# Redesigning a minibinder against prefoldin subunit beta

The target is prefoldin subunit beta from Thermoproteaceae.

Target sequence: MSSLPPSVRADLEKLQELDTQLQSLLLKKQQYEAELKDIDRAISEIEKLAPDAKLYKAVGTFLILVNKDQAMQDLKDRKELLDLHIKTLAKQEQMLRKQMSDIEARVNSLMQGGSVGAGAAPGGG

Starting binder sequence: MMTRRQIVKERVKAAARELVKKYPKVLSIAPLPQDEDGDEVPFEFIILAAADLTEEEAADLARDLAEAVRRAQ

All structures and binding effects here are computed rather than measured, and they may be mistaken.

## The second strand and second helix

What happens when the binder takes Leu48→Ile and Ala62→Gly? Leu48, on its second strand, packs against the target's Glu45, Leu49 and Leu55. Ala62, on its second helix, rests on the target's Thr61, Phe62 and Leu63.

Result: This mutant is predicted to stabilize the complex strongly. It becomes the parent sequence, the best design so far, on which new mutants are built. Ile48 keeps the two target leucines, while Gly62 only grazes the target. Isoleucine's branched side chain suits a strand, and glycine may let the helix settle closer, but neither replacement can be credited alone.

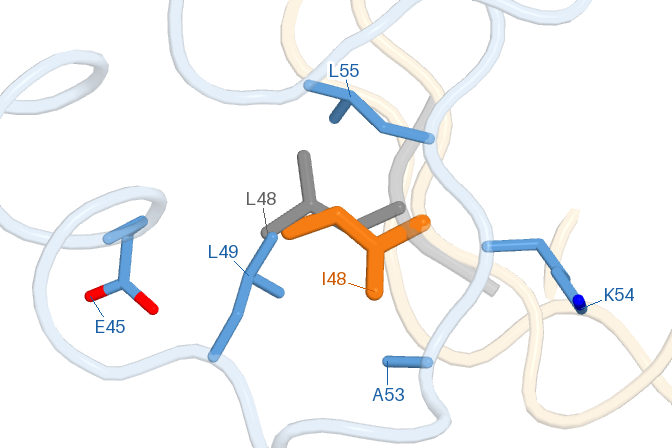
Leu48→Ile beside the target's Glu45, Leu49 and Leu55, with the old side chain in gray, the new one in orange and target residues in blue. The close-ups each come from a single predicted structure, whose polar contacts are dashed; the text goes by what most predictions agree on, which may be fewer bonds.

How does the binder fare with Gln34→Tyr and Phe45→Tyr? Gln34, in a loop, brushes the target's Arg78. Phe45, on the second strand, packs on the target's Ala58 and shares a backbone hydrogen bond with it.

Result: The pair is predicted to destabilize the complex and is dropped. Tyr34 packs on Arg78 and Tyr45 retains both interactions with Ala58, so the contacts do not explain the setback.

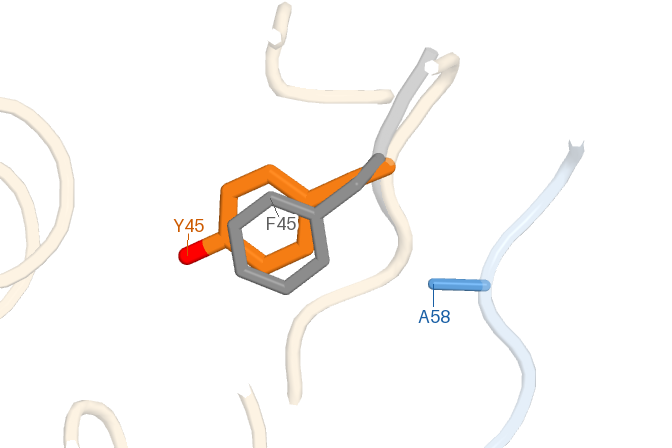
Phe45→Tyr next to the target's Ala58.

What about Phe45→Leu alone? It swaps the binder's ring, which lies against the target's Ala58, for a smaller hydrophobic group.

Result: Predicted stability is about the same, and the parent sequence stays. Leu45 loses the packing but holds the backbone hydrogen bond, while small gains and losses appear elsewhere. The backbone probably matters more here than the ring.

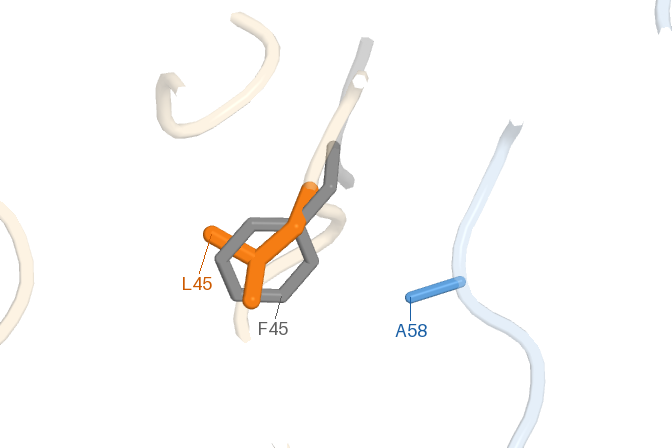
Phe45→Leu with the target's Ala58.

What if Phe45→Leu comes with Leu61→Glu? Binder Phe45 contacts the target's Ala58, and Leu61, on the second helix, packs against the target's Leu63.

Result: This combination is predicted to destabilize the complex severely and is discarded. No reliable bound arrangement emerges, so there are no new contacts to read. Since Phe45→Leu alone is tolerated, suspicion falls on Glu61, whose charge would be costly to bury beside a leucine.

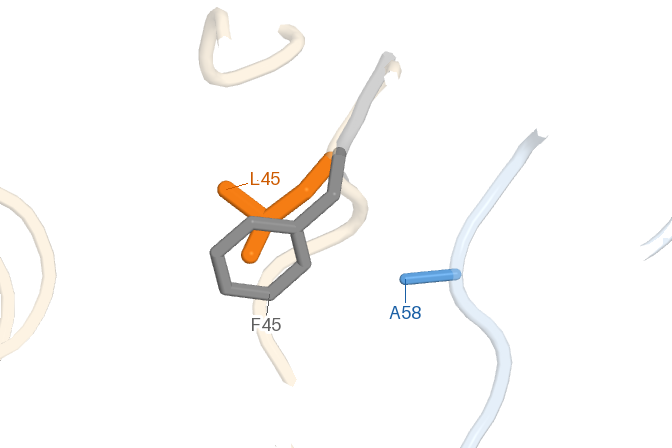
The Phe45→Leu site and the target's Ala58.

How do Ile47→Val and Ala58→Lys behave together? Binder Ile47, on the second strand, makes a backbone hydrogen bond with the target's Tyr56 and packs on its Tyr56, Ala58 and Leu63. The binder's own Ala58, on the second helix, also meets that Leu63.

Result: The mutant is predicted to leave stability roughly unchanged and is not kept. Val47 retains only the backbone bond, while Lys58 lies against Tyr56 and Leu63. Lysine's long hydrocarbon stem may supply the packing that valine gives up.

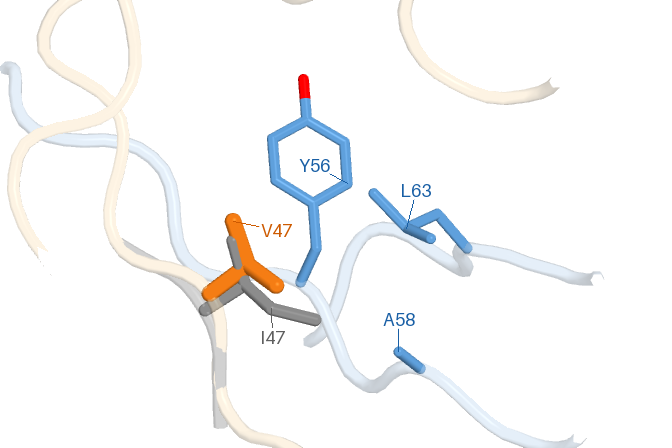
Ile47→Val among the target's Tyr56, Ala58 and Leu63.

## The strands and neighboring loops

What follows from Leu32→Lys and Ile46→Met? Leu32, on the binder's first strand, packs on Asp38 and Ile39 in a target helix. Ile46, on its second strand, sits against the target's Leu55.

Result: Together they are predicted to destabilize the complex, so the parent sequence stands. Met46 still reaches Leu55, but Lys32 makes only a glancing contact with the target's Glu35. Losing hydrophobic packing at position 32 is a plausible cause.

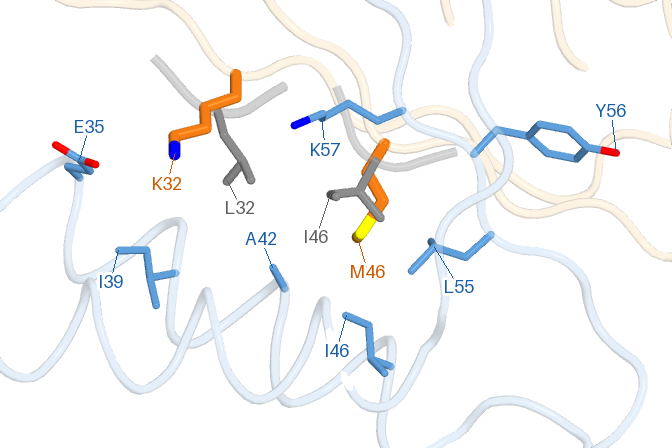
Ile46→Met and Leu32→Lys, with target residues including Glu35, Ile39 and Leu55.

What do Gln34→Tyr and Ala58→Phe do? In the binder, Gln34 lightly touches the target's Arg78, and Ala58 packs on the target's Leu63.

Result: The prediction is that they destabilize the complex, and both are set aside. Tyr34 merely skims the target's Gln31, Glu35 and Arg78, while Phe58 contacts Tyr56 instead of Leu63. Both mutants carrying Tyr34 fare worse, which casts doubt on it without isolating it.

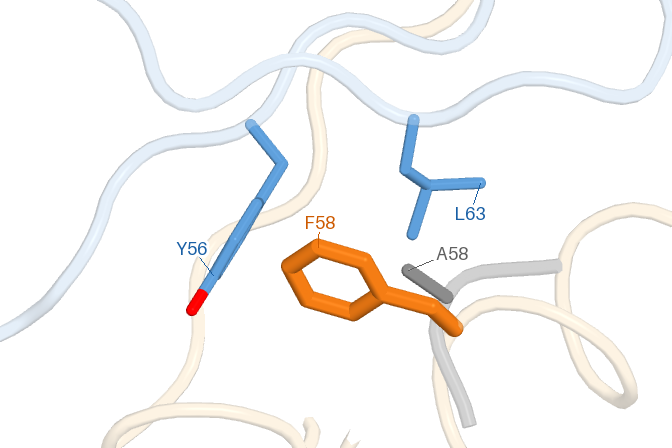
Ala58→Phe near the target's Tyr56 and Leu63.

How about two replacements in binder loops, Asp35→Glu and Asp52→Ser? Asp35 grazes the target's Tyr32 and Glu35. Asp52 packs against the target's Lys54 and forms a salt bridge with it.

Result: This mutant is predicted to stabilize the complex and becomes the parent sequence. Binder Glu35 has no persistent target contact, and Ser52 only brushes Lys54 and Tyr56, so the contacts offer no clear explanation. Exposed salt bridges often contribute little because water competes for both charges, which may make this one expendable.

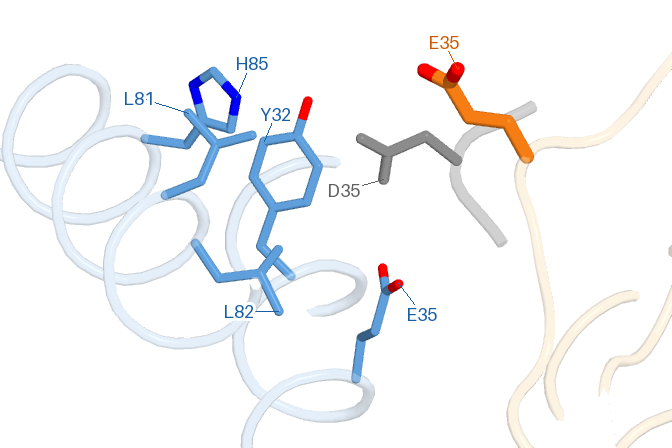
Asp35→Glu on the binder, with target residues including Tyr32, Glu35 and His85.

## The binder's helices

Does Arg5→Tyr make a difference? Arg5, on the binder's first helix, packs on the target's Gln31.

Result: Little change in stability is predicted, and Arg5 stays. Tyr5 packs on the target's Gln31 and Glu35, and binder Glu35 gains a hydrogen bond to target Tyr32. Either large side chain seems able to cover this polar surface.

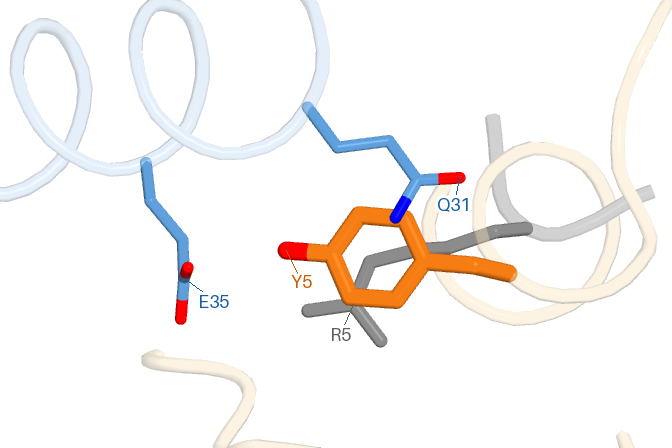
Arg5→Tyr beside the target's Gln31 and Glu35.

What comes of Glu40→Lys with Gly62→Ala? Binder Glu40, in a loop, has no lasting contact with the target. Gly62 lightly touches the target's Gly60, Thr61 and Leu63.

Result: The complex is predicted to be about as stable as before, so neither is adopted. Lys40 also stays clear of the target, and Ala62 packs on Thr61 and Phe62. A methyl group apparently fits here, hinting that Leu48→Ile may account for much of the earlier gain.

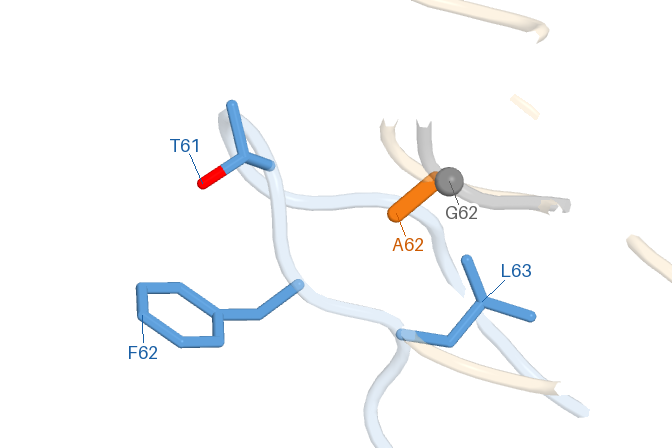
Gly62→Ala against the target's Thr61, Phe62 and Leu63.

What is the effect of Leu61→Asn? This binder leucine packs on the target's Leu63, and asparagine is polar but uncharged.

Result: The replacement is predicted to be roughly neutral and is not retained. Asn61 makes no stable target contact. Elsewhere, binder Leu32 and Pro33 gain packing, while the salt bridges from Lys9 to target Asp38 and from Glu44 to target Lys57 disappear. The trouble with Glu61 therefore probably comes from its charge more than from removing leucine.

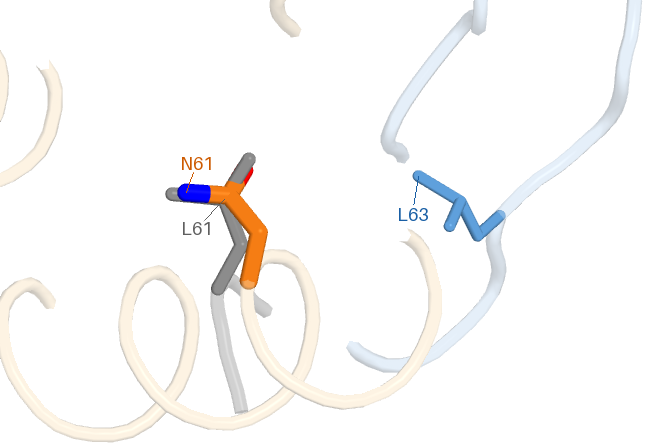
Leu61→Asn and the target's Leu63.

And Gly62→Gln? It puts a long polar side chain where the binder just grazes the target's Gly60, Thr61 and Leu63.

Result: Glutamine is predicted to destabilize the complex, and glycine remains. Gln62 packs on Thr61 and Leu63, and binder Asp37 gains a salt bridge to target Lys28, but binder Glu44 loses its bridge to Lys57. A side chain larger than alanine may nudge the binder out of position.

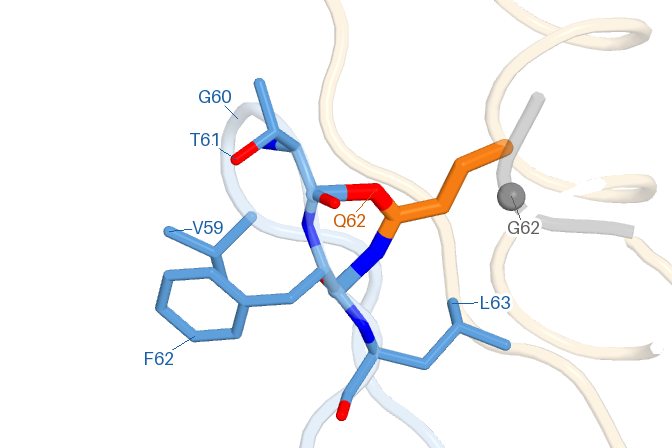
Gly62→Gln alongside target residues Val59 through Leu63.

## The two strands

What happens with Leu32→Phe and Ile46→Met? In this parent sequence, Leu32 packs on the target's Asp38, Ile39 and Arg78, and binder Ile46 on the target's Leu55.

Result: No real shift in stability is predicted, and the parent sequence is retained. Phe32 contacts the target's Lys57, while Met46 spreads across its Ala42, Glu45, Ile46 and Leu55. Methionine being tolerated here suggests that Lys32 was the earlier liability, and that position 32 prefers a hydrophobic residue.

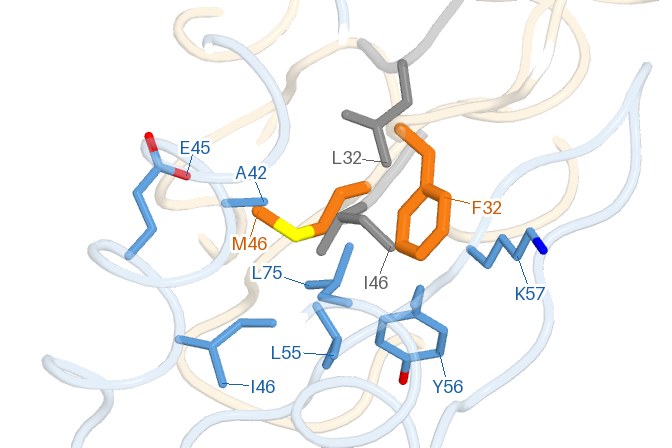
Ile46→Met and Leu32→Phe, with target residues including Ala42, Leu55 and Lys57.

How does the complex respond to Pro33→Ala and Ile47→Phe? Pro33, on the binder's first strand, skims the target's Glu35 and Asp38. Ile47 packs on the target's Tyr56 and Leu63 and hydrogen-bonds to the Tyr56 backbone.

Result: These replacements are predicted to destabilize the complex sharply and are abandoned. Phe47 keeps the same partners, and the Ala33 backbone hydrogen-bonds to the target's Glu35 and Arg78, although binder Lys9 loses its bridge to Asp38. The contacts hardly explain so large a drop. Crowding by the ring and the loss of proline's rigidity are both possible.

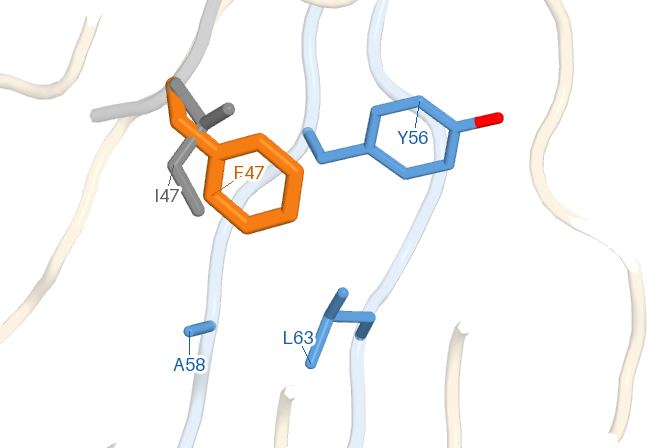
Ile47→Phe among the target's Tyr56, Ala58 and Leu63.

## Around the amino terminus

What does Lys9→Ile do? Lys9, on the binder's first helix, forms a salt bridge with the target's Asp38.

Result: This single replacement is predicted to stabilize the complex substantially, and the mutant becomes the parent sequence. Ile9 packs on the target's Glu35. Binder Thr3 gains packing and a hydrogen bond with target Gln31, and binder Leu32 meets target Leu75. Isoleucine probably covers the hydrocarbon part of the glutamate and seats this end of the binder better than a flexible lysine does.

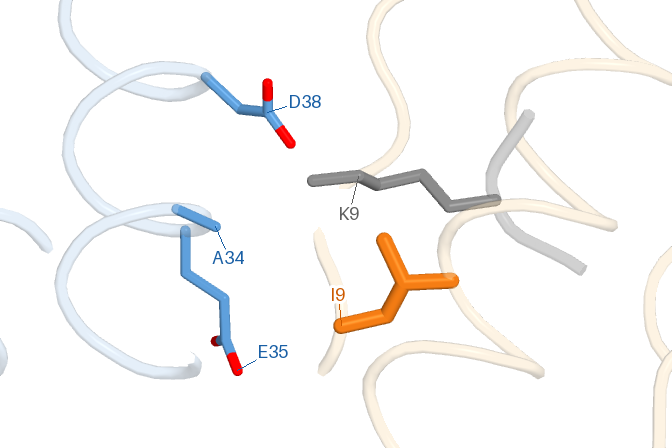
Lys9→Ile near the target's Ala34, Glu35 and Asp38.

What about Thr3→Ser with Gln34→Arg? Thr3, just before the binder's first helix, packs on the target's Leu27 and Gln31 and hydrogen-bonds to the latter. Gln34 now hydrogen-bonds to the target's Arg78.

Result: The mutant is predicted to destabilize the complex greatly and goes no further. Ser3 keeps the hydrogen bond and Leu27 but loses packing on Gln31. Arg34 brings a positive charge close to Arg78, and binder Ser28, Glu44 and Ile46 all lose contacts. Repulsion is a likely contributor, though the two replacements are not separated.

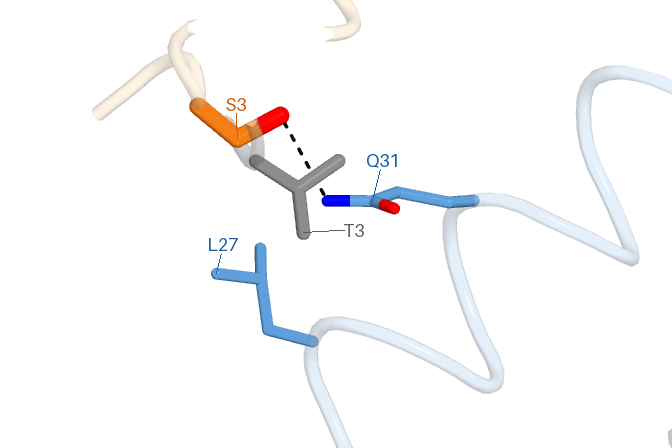
Thr3→Ser beside the target's Leu27 and Gln31.

How does the binder fare with Ile9→Ala and Gly62→Ala? Ile9 rests on the target's Glu35, while Gly62 brushes its Gly60, Thr61 and Leu63.

Result: The two alanines are predicted to destabilize the complex and are not carried forward. Ala62 packs on the target's Thr61, Phe62 and Leu63, but Ala9 has no consistent contact, and binder Leu32 loses Leu75. Because Ala62 was tolerated earlier, the likelier cause is that alanine is too short at position 9.

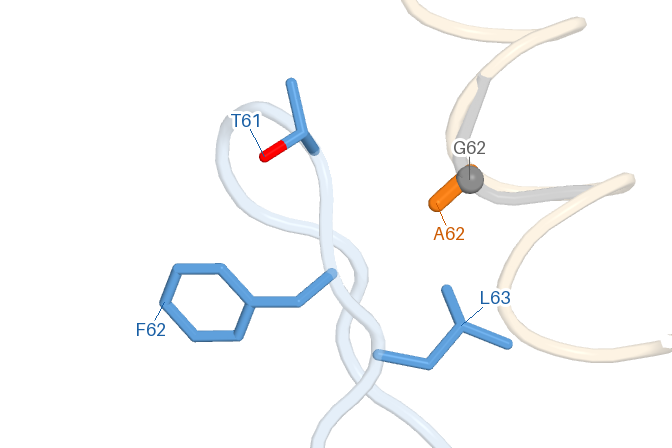
Gly62→Ala with the target's Thr61, Phe62 and Leu63.

## Along the second strand

What is the effect of Phe45→His and Ile48→Thr? Binder Phe45 has packing and a backbone hydrogen bond with the target's Ala58. Ile48 packs on the target's Glu45, Leu49 and Leu55.

Result: Stability is predicted to hold about steady, and the parent sequence is unchanged. His45 preserves both interactions, while Thr48 packs only on Leu49. Threonine branches close to the backbone as isoleucine does, so that shape may matter more here than hydrophobic bulk.

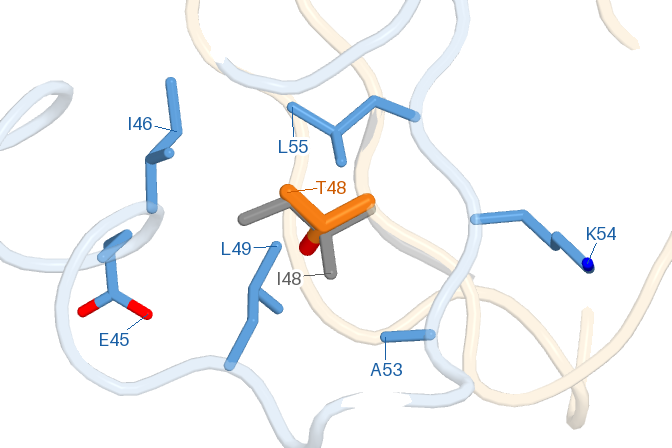
Ile48→Thr, with target residues including Glu45, Leu49 and Leu55.

## What this target wants from a binder

The best design overall is the Lys9→Ile mutant, which also carries Asp35→Glu, Leu48→Ile, Asp52→Ser and Ala62→Gly. It is predicted to form a far more stable complex than the starting binder, with a confidently modelled interface.

Its sequence: MMTRRQIVIERVKAAARELVKKYPKVLSIAPLPQEEDGDEVPFEFIIIAAASLTEEEAADLGRDLAEAVRRAQ

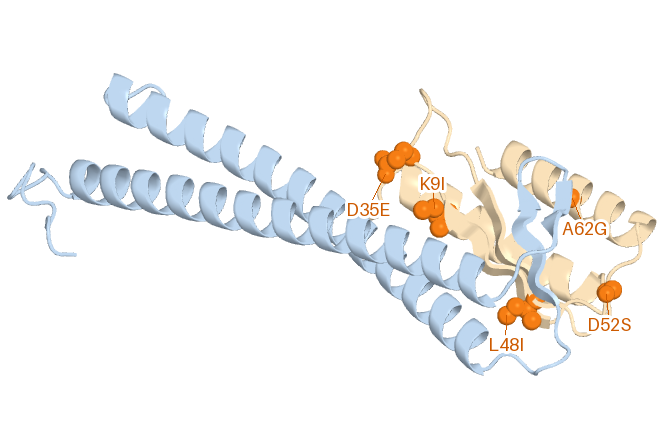
The whole final complex, with the target in pale blue, the binder in pale orange and the side chains that differ from the start as orange spheres.

The predictions favor a binder that pairs strands with the target, using the backbones of positions 45, 47 and 49 to bond with target Ala58, Tyr56 and Lys54. Binder position 45 accepts phenylalanine, leucine or histidine. Isoleucine suits position 47, over the target's Tyr56 and Leu63, and a branched residue such as isoleucine or threonine suits 48, beside the target's Leu49.

Against the target's helices, the predictions favor isoleucine at binder position 9 over lysine and probably alanine, along with a hydrophobic residue at 32. The best design also keeps Thr3 on target Gln31, Gln34 on target Arg78, and salt bridges from Lys13 to target Asp38 and from Glu44 to target Lys57 and Arg78. The salt bridges from binder positions 9 and 52 appear dispensable.

On the binder's second helix, the predictions favor an uncharged residue at 61 and glycine or alanine at 62. They argue against glutamate at 61 and glutamine at 62. Less certainly, since each was tested only in pairs, they argue against lysine at 32, tyrosine or arginine at 34, and alanine at 33 combined with phenylalanine at 47.